Sequence changes in a minibinder against an MmcQ/YjbR family DNA-binding protein

The target is an MmcQ/YjbR family DNA-binding protein from Pseudomonadota.

Target sequence: MNLKRYNQYCRSKHASTYVNQWGGSDVWKIGGKVFALARVDKNDILGISFKTSEANFYFLREKDNYRPAPYLASRGMLWIQYYDSTLKHSLATDSDPIIDEELAYYLDESYRLVSLNLTKKLQRELGLI

Starting binder sequence: MEERIAPMIFKAGGKEYRLKVRVRAKDISKAGLEEAKKELVEKFKELAKKEGAKKAVMEVRAELMGERFVFIAALRKGKVRSEVRRER

Modelled complex:
């Protein structure tokens, strides 16, 4: 998944909002809460970060191209970053459809988990319940 | 009851094992999948104990009643966590 496809996918989520935040991160929110962020680092590597369940946090941190999200996980947050240190973002053309489907699942889960932490009033106002 | 032989990826002690495991499910309801997951988690715990591992993970991909599912488990700091999902 490249940065364009990441943003397209996050934009497709109901009631999502975009912010460019933290010095050039592409940040997506639901109800004012972050559910996804993406950043191209100094080495031209795309990192996509999202919230997880405890099970997925501990599983994904042992999976190739996934790691505890920098800064967020060190603060005790259950956040994972997808990255591919073998592929420069500026050279990426198409994503592997299997990997894109996998990332879409984790972005959906992050959206769901963050949405559940909103007040029920806000969830109703946004059409989530 | 449906029974399938499915591939398992098991990682422990810096090693990766590609195994076959039996997945049994009476149905693909939430309760049926949770029961199947419990059984796989018990197998996972046995494998982790055999390795003497304090840190381990598994992934099992199985087709049950024409639908695809992914079962995961992770052992870390004495706790086992697991999840099952439908694959799109």
């Amino acid at each position: 998944m490249n940065l364009k496809r990441y943003n397209q996918y996050c934009r497709s989520k109901h009631a999502s909002t975009y912010v460019n935040q933290w010095g050039g991160s592409d940040v997506w929110k639901i109800g004012g809460k972050v559910f996804a962020l993406a950043r191209v680092d100094k080495n031209d590597i795309l990192g996509i970060s999202f919230k997880t369940s405890e099970a997925n946090f501990y599983f994904l941190r042992e999976k190739d191209n996934y790691r505890p999200a920098p800064y967020l996980a060190s603060r005790g947050m259950l956040w994972i970053q997808y990255y591919d240190s073998t592929l420069k973002h500026s050279l990426a053309t198409d994503s592997d459809p299997i990997i894109d489907e996998e990332l879409a699942y984790y972005l959906d889960e992050s959206y769901r988990l963050v949405s559940l932490n909103l007040t029920k009033k806000l969830q109703r106002e946004l059409g989530l319940i | 009851m449906e029974e399938r032989i499915a591939p398992m990826i098991f990682k422990a002690g810096g090693k990766e094992y590609r195994l076959k495991v039996r997945v049994r499910a009476k149905d693909i309801s939430k309760a049926g999948l949770e029961e199947a997951k419990k059984e796989l988690v018990e197998k996972f715990k046995e494998l982790a104990k055999k390795e003497g591992a304090k840190k381990a993970v598994m992934e099992v991909r199985a087709e049950l009643m024409g639908e695809r599912f992914v079962f995961i488990a992770a052992l870390r700091k004495g706790k086992v966590r697991s999840e099952v999902r439908r694959e799109r």

All structures and all effects on binding are computational predictions, and none has been checked by experiment.

1. The binder changes A73K and R81Q give a large predicted loss against the starting sequence, which remains the working design. Binder A73 only grazes target F59, whereas R81 lies against target E54, A55 and Y58 and forms a salt bridge with E54. The variant cannot be placed reliably on the target. Glutamine lacks the charge for that bridge, but the added lysine may also contribute.

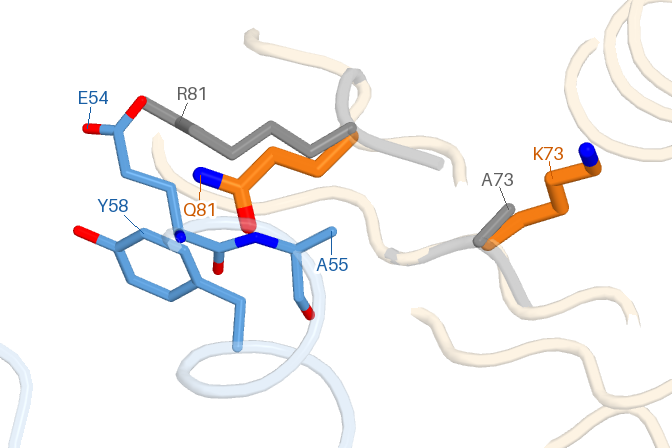
R81Q and A73K overlaid on the earlier design's pose near target E54, A55 and Y58, with old side chains gray, new ones orange and target residues blue. Each close-up shows one of several predicted models, with close polar atoms joined by dashes; the discussion ignores those that don't recur across predictions.

2. With G66E, I72Q and R81F, the modelled interface deteriorates sharply. Binder I72 rests on target A55, N56 and F59, while the polar Q72 keeps only F59. F81 retains the packing of arginine without its salt bridge, and binder K55 loses target E62. Position 66 has no stable contact in either form. Reduced packing and lost charge pairs are both plausible causes.

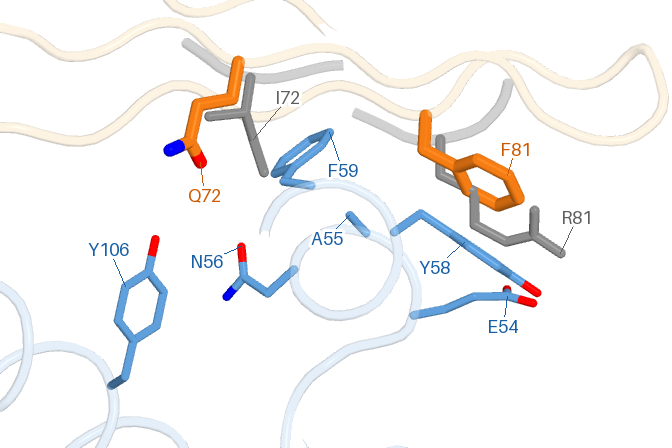
R81F and I72Q with target E54, A55, N56, Y58, F59 and Y106.

3. I72M alone is predicted to impair binding severely. The isoleucine contacts with target A55, N56 and F59 give way to an uncertain binding mode. Since methionine is also hydrophobic, shape probably matters here, with a compact, branched side chain fitting better than a long, flexible one.

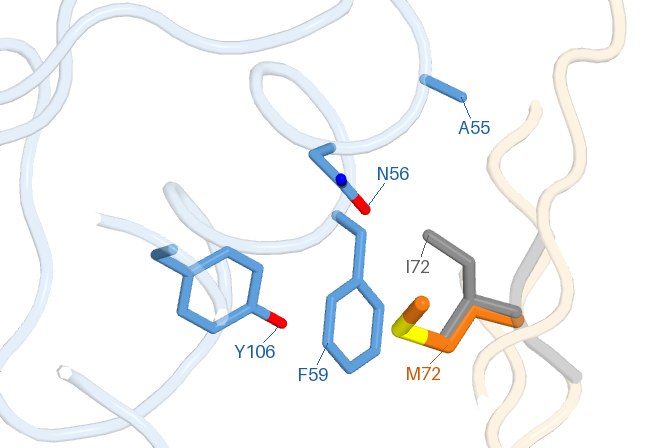
I72M with target A55, N56, F59 and Y106.

4. The combination K55S, I72V and E83V is predicted to be highly damaging. It removes the binder side chains that pair with target E62 (K55) and hydrogen-bond to target S53 and N56 (E83), and it shortens residue 72. No dependable arrangement of the complex emerges, and the loss cannot be assigned to one change.

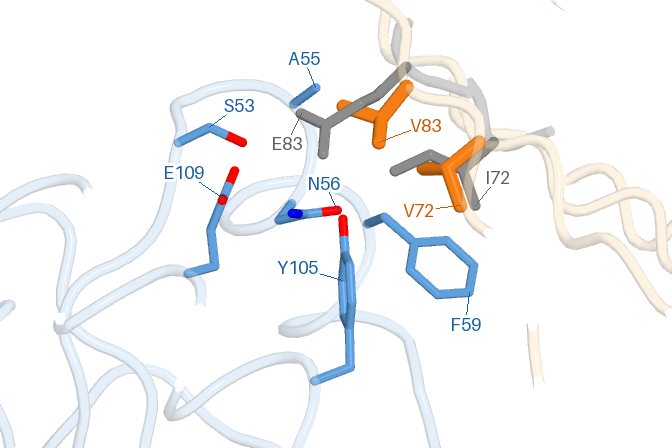
E83V and I72V with target S53, A55, N56, F59, Y105 and E109.

5. E16K is predicted to improve binding and enters the working design. Neither side chain contacts the target consistently, and binder K55 loses its packing and salt bridge with target E62, so the contacts do not explain the gain. A more positive binder may simply suit this acidic face of the target.

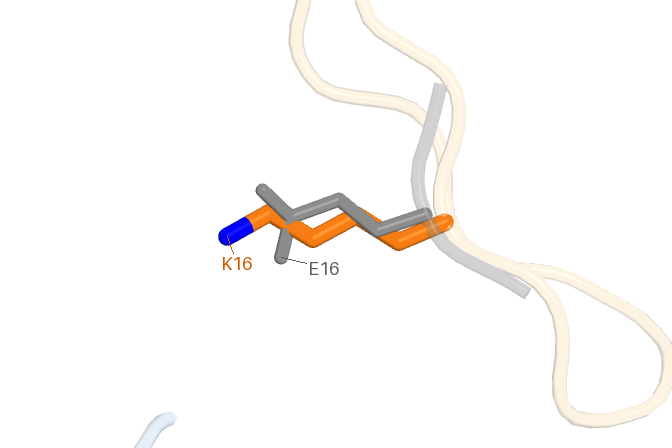
E16K, with no target residue near enough to be drawn.

6. I72V on its own gives a predicted loss and is not kept. Valine, one carbon smaller, still meets target F59 but no longer reaches A55 or N56. In this background, the extra reach of isoleucine appears useful.

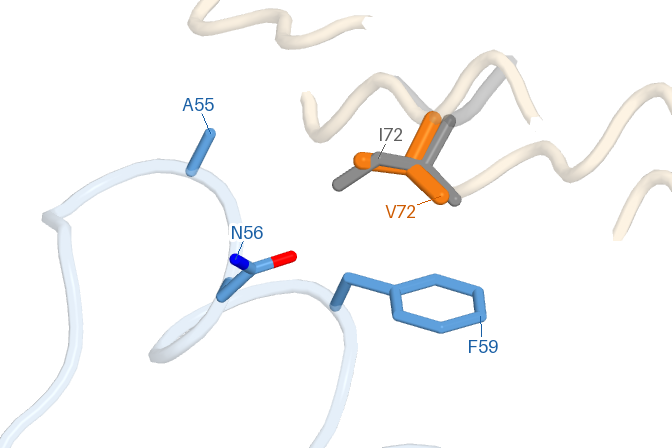
I72V with target A55, N56 and F59.

7. M58E, I72K and R88M together are predicted to impair binding greatly. In the working design, binder M58 brushes target F59, I72 sits against target A55, N56 and F59, and R88 pairs with target D108. The variant's position on the target is unresolved. Burying a charge at position 72 is probably costly, although that change is not isolated.

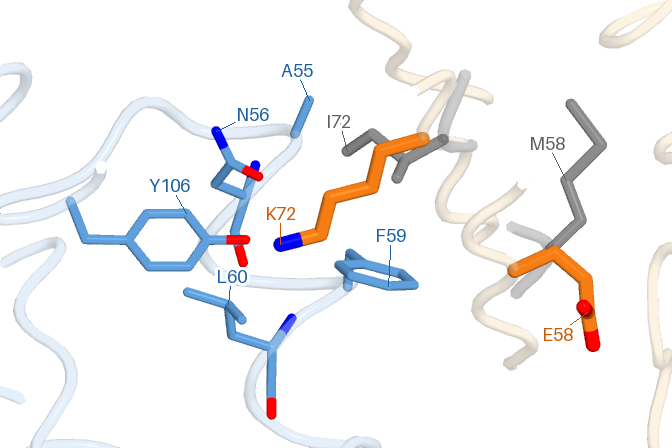
I72K and M58E overlaid on the earlier design's pose, with target A55, N56, F59, L60 and Y106.

8. R85H produces a large predicted loss. Binder R85 lies against target Y105, and with histidine the model settles on no reliable complex. The shorter, mostly neutral side chain may be unable to reproduce the contact between arginine and an aromatic ring.

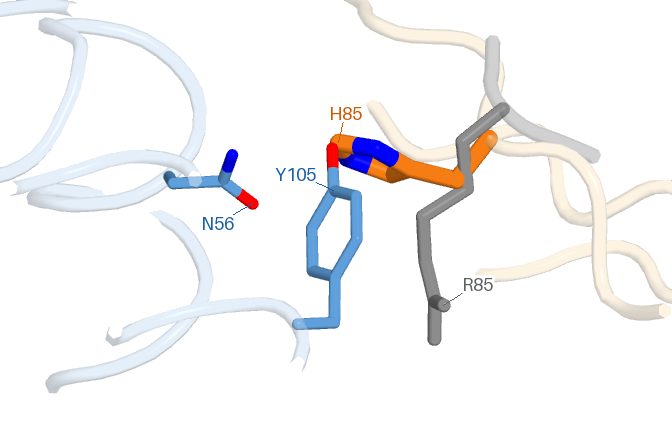
R85H overlaid on the earlier design's pose, with target N56 and Y105.

9. With A73L and R85K, the modelled interface deteriorates severely. Binder A73 has only a marginal contact with target F59, and R85 rests on target Y105; the new contacts are too uncertain to describe. Lysine preserves the charge, so the cause may be the missing flat guanidinium group, the added bulk at position 73, or both.

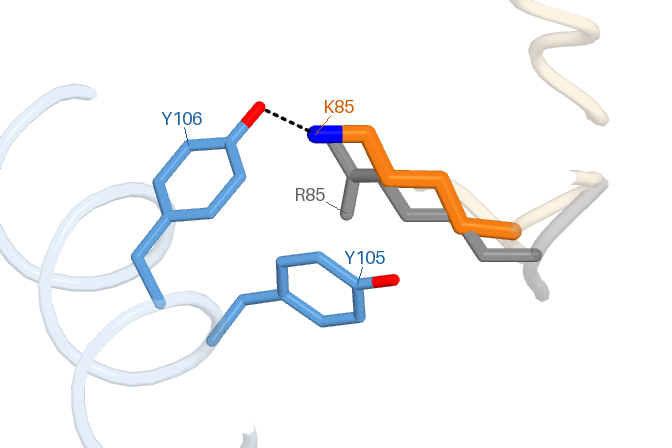
R85K with target Y105 and Y106.

10. R81Q and R88K are predicted to be damaging. Binder Q81 stays against target E54 and A55, but exchanges the E54 salt bridge for a hydrogen bond and loses Y58. At position 88, a salt bridge to target D108 gives way to a backbone hydrogen bond with target E101. The new bonds apparently do not make up for what is lost.

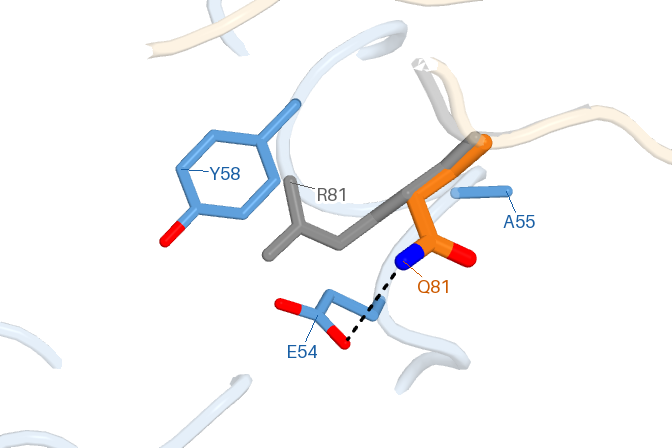
R81Q with target E54, A55 and Y58.

11. R76F and R81Y give a predicted gain, and both are carried forward. Binder F76 remains against target Y58 without the hydrogen bond that arginine made. Y81 covers target E54, A55 and Y58 without the salt bridge, and binder E59 loses its pairing with target K63. Aromatic packing around Y58 seems to outweigh these polar losses, though the share of each ring is unknown.

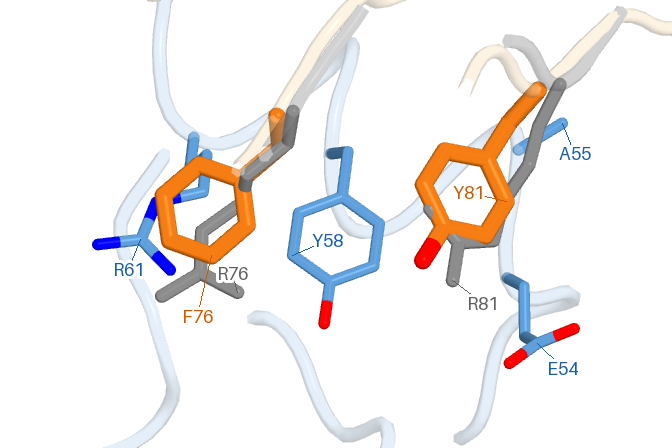
R81Y and R76F with target E54, A55, Y58 and R61.

12. With V57T, I72V and E87A, the modelled interface improves, and this variant becomes the working design. Binder T57, similar in shape to valine, keeps target F59 and E62. V72 again retains only F59, and A87 lightly touches target E101. Elsewhere, binder K11 and K16 form salt bridges with target D64, and binder E59 regains target K63. Because I72V alone is unfavorable in variant 6, the accompanying changes or the new aromatic background probably compensate for it.

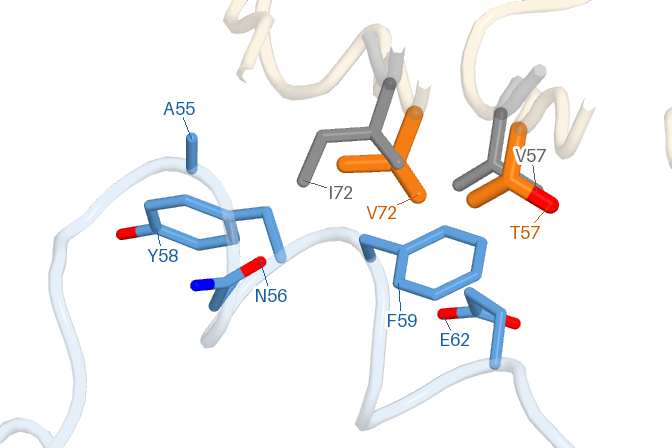
V57T and I72V with target A55, N56, Y58, F59 and E62.

13. A74E is predicted to be severely damaging. Binder A74 fits against target Y58 and F59, whereas the glutamate variant has no well-defined placement. A site that accommodates a methyl group beside aromatic rings probably offers neither the room nor the solvation that a carboxylate needs.

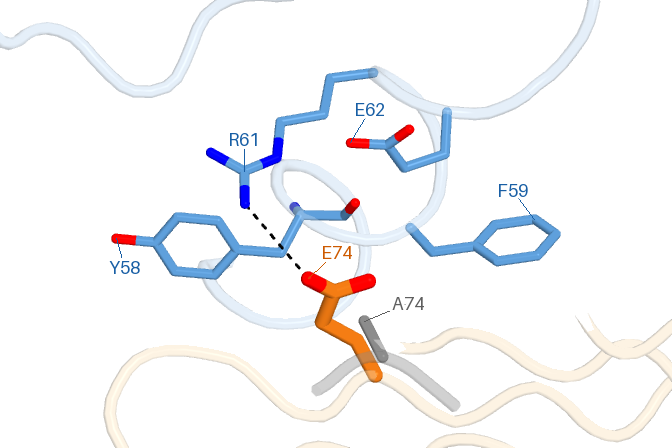
A74E with target Y58, F59, R61 and E62.

14. S82Q is predicted to be tolerated, with essentially no effect, and the working design keeps serine. Both side chains only skim target A55, consistent with a peripheral position.

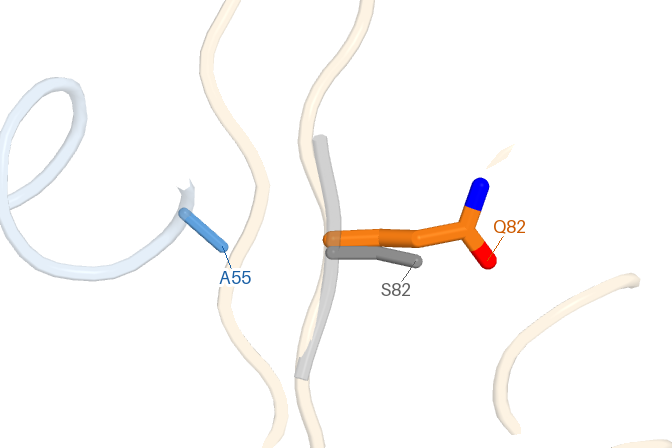
S82Q with target A55.

15. K55Y, E59S and R61Q cause a large predicted loss. Their respective salt bridges to target E62, K63 and E102 disappear, although binder S59 still meets target F59. Binder K16 also loses target D64, A74 loses target F59, and R85 loses its bridge to target E101. The charge pairs appear to matter as a group, but their individual roles are not separated.

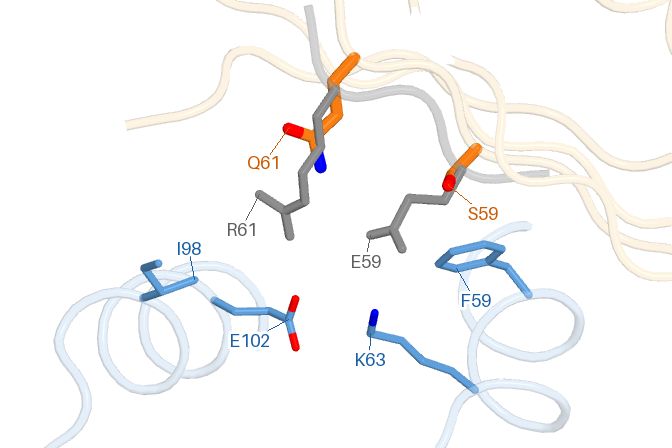
E59S and R61Q with target F59, K63, I98 and E102.

16. R85L is predicted to impair binding. Arginine here pairs with target E101 and lies on Y105, while leucine makes only glancing contact with target N56 and Y106. The links from binder K16, E83 and R88 to target D64, N56 and E101, respectively, are lost too. Taken with variants 8 and 9, this suggests that the site favors the combined reach, charge and flat end group of arginine.

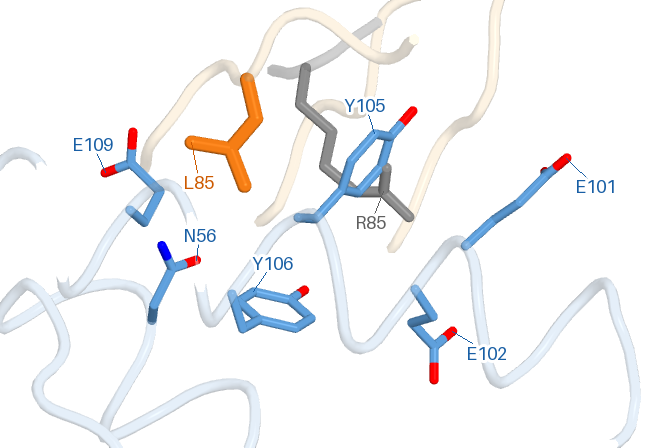
R85L with target N56, E101, E102, Y105, Y106 and E109.

17. With K16D and E59Y, the modelled interface deteriorates. Binder D16 cannot pair with target D64, and Y59 keeps target F59 but gives up the bridge to K63. Binder K11 loses its bonds to target E62 and D64, and binder R61 loses target E102. New packing between binder F76 and target R61 apparently does not offset the weakened polar network.

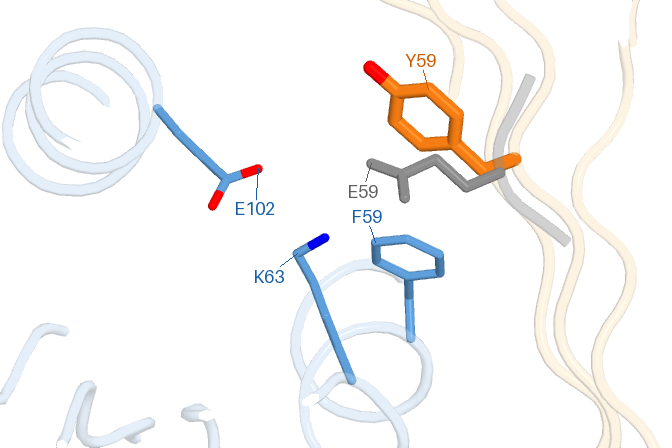
E59Y with target F59, K63 and E102.

18. Y81I gives a predicted loss. Isoleucine preserves contact with target E54 and A55 but not Y58. Binder K79 gains a salt bridge to target E54, while binder K55 loses target E62 and A74 loses target F59. As with glutamine in variant 10, failure to reach Y58 is a plausible cause.

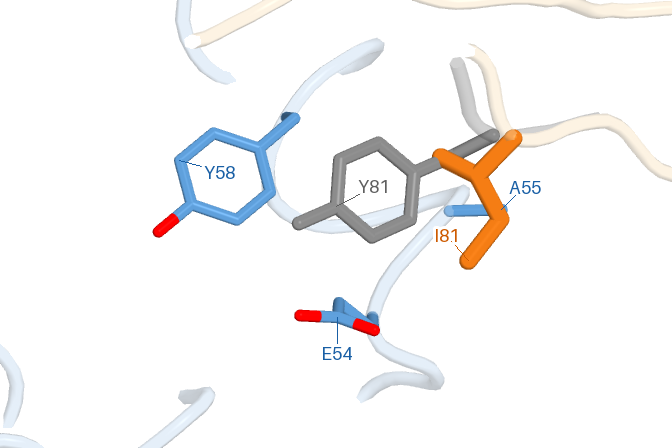
Y81I with target E54, A55 and Y58.

19. T57Y, A73M and R88F are together predicted to be damaging. Binder Y57 adds target K63 to the existing F59 and E62 contacts, and M73 remains at the fringe of target F59. F88 keeps the backbone hydrogen bond to target E101 and adds packing there. Binder K11 loses its salt bridge to target D64, which may contribute, but the contacts do not clearly explain the result.

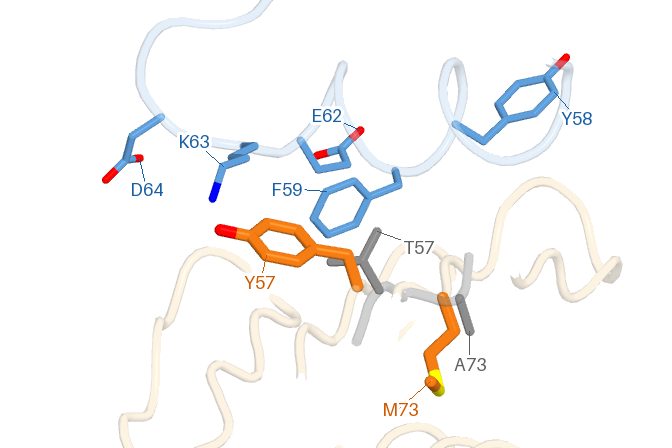
T57Y and A73M with target Y58, F59, E62, K63 and D64.

The best design overall is variant 12, which carries E16K, V57T, I72V, R76F, R81Y and E87A. It shows a large predicted gain over the starting binder, and its interface is modelled with confidence.

Final binder sequence: MEERIAPMIFKAGGKKYRLKVRVRAKDISKAGLEEAKKELVEKFKELAKKEGAKKATMEVRAELMGERFVFVAALFKGKVYSEVRRAR

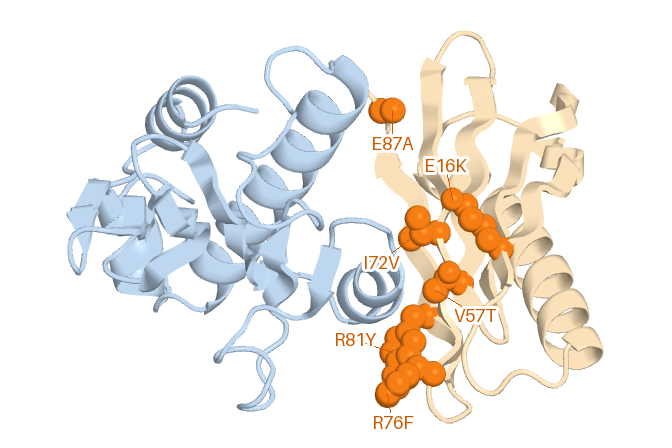
The final complex, with the target pale blue, the binder pale orange and side chains that differ from the start as orange spheres.

The predictions favor a binder whose strands fit closely against the target helix bearing A55, Y58 and F59. The center calls for compact side chains: alanine at binder position 74, threonine or valine at 57, and isoleucine at 72, or valine in the final background. Aromatic residues at 76 and 81, introduced together, are favored around target Y58. Arginine is preferred at 85, facing target E101 and Y105, and binder E83 supplies hydrogen bonds to target S53 and N56.

Around this center, the predictions favor complementary charges: binder K11 and K16 with target D64, binder K55 with target E62, binder E59 with target K63, and binder R61 with target E102. They argue against long or polar side chains at 72, glutamate at 74, replacing R85, losing reach from 81 to target Y58, and removing several charge pairs at once. Larger residues at 73 also accompany predicted losses, though only ever alongside other changes.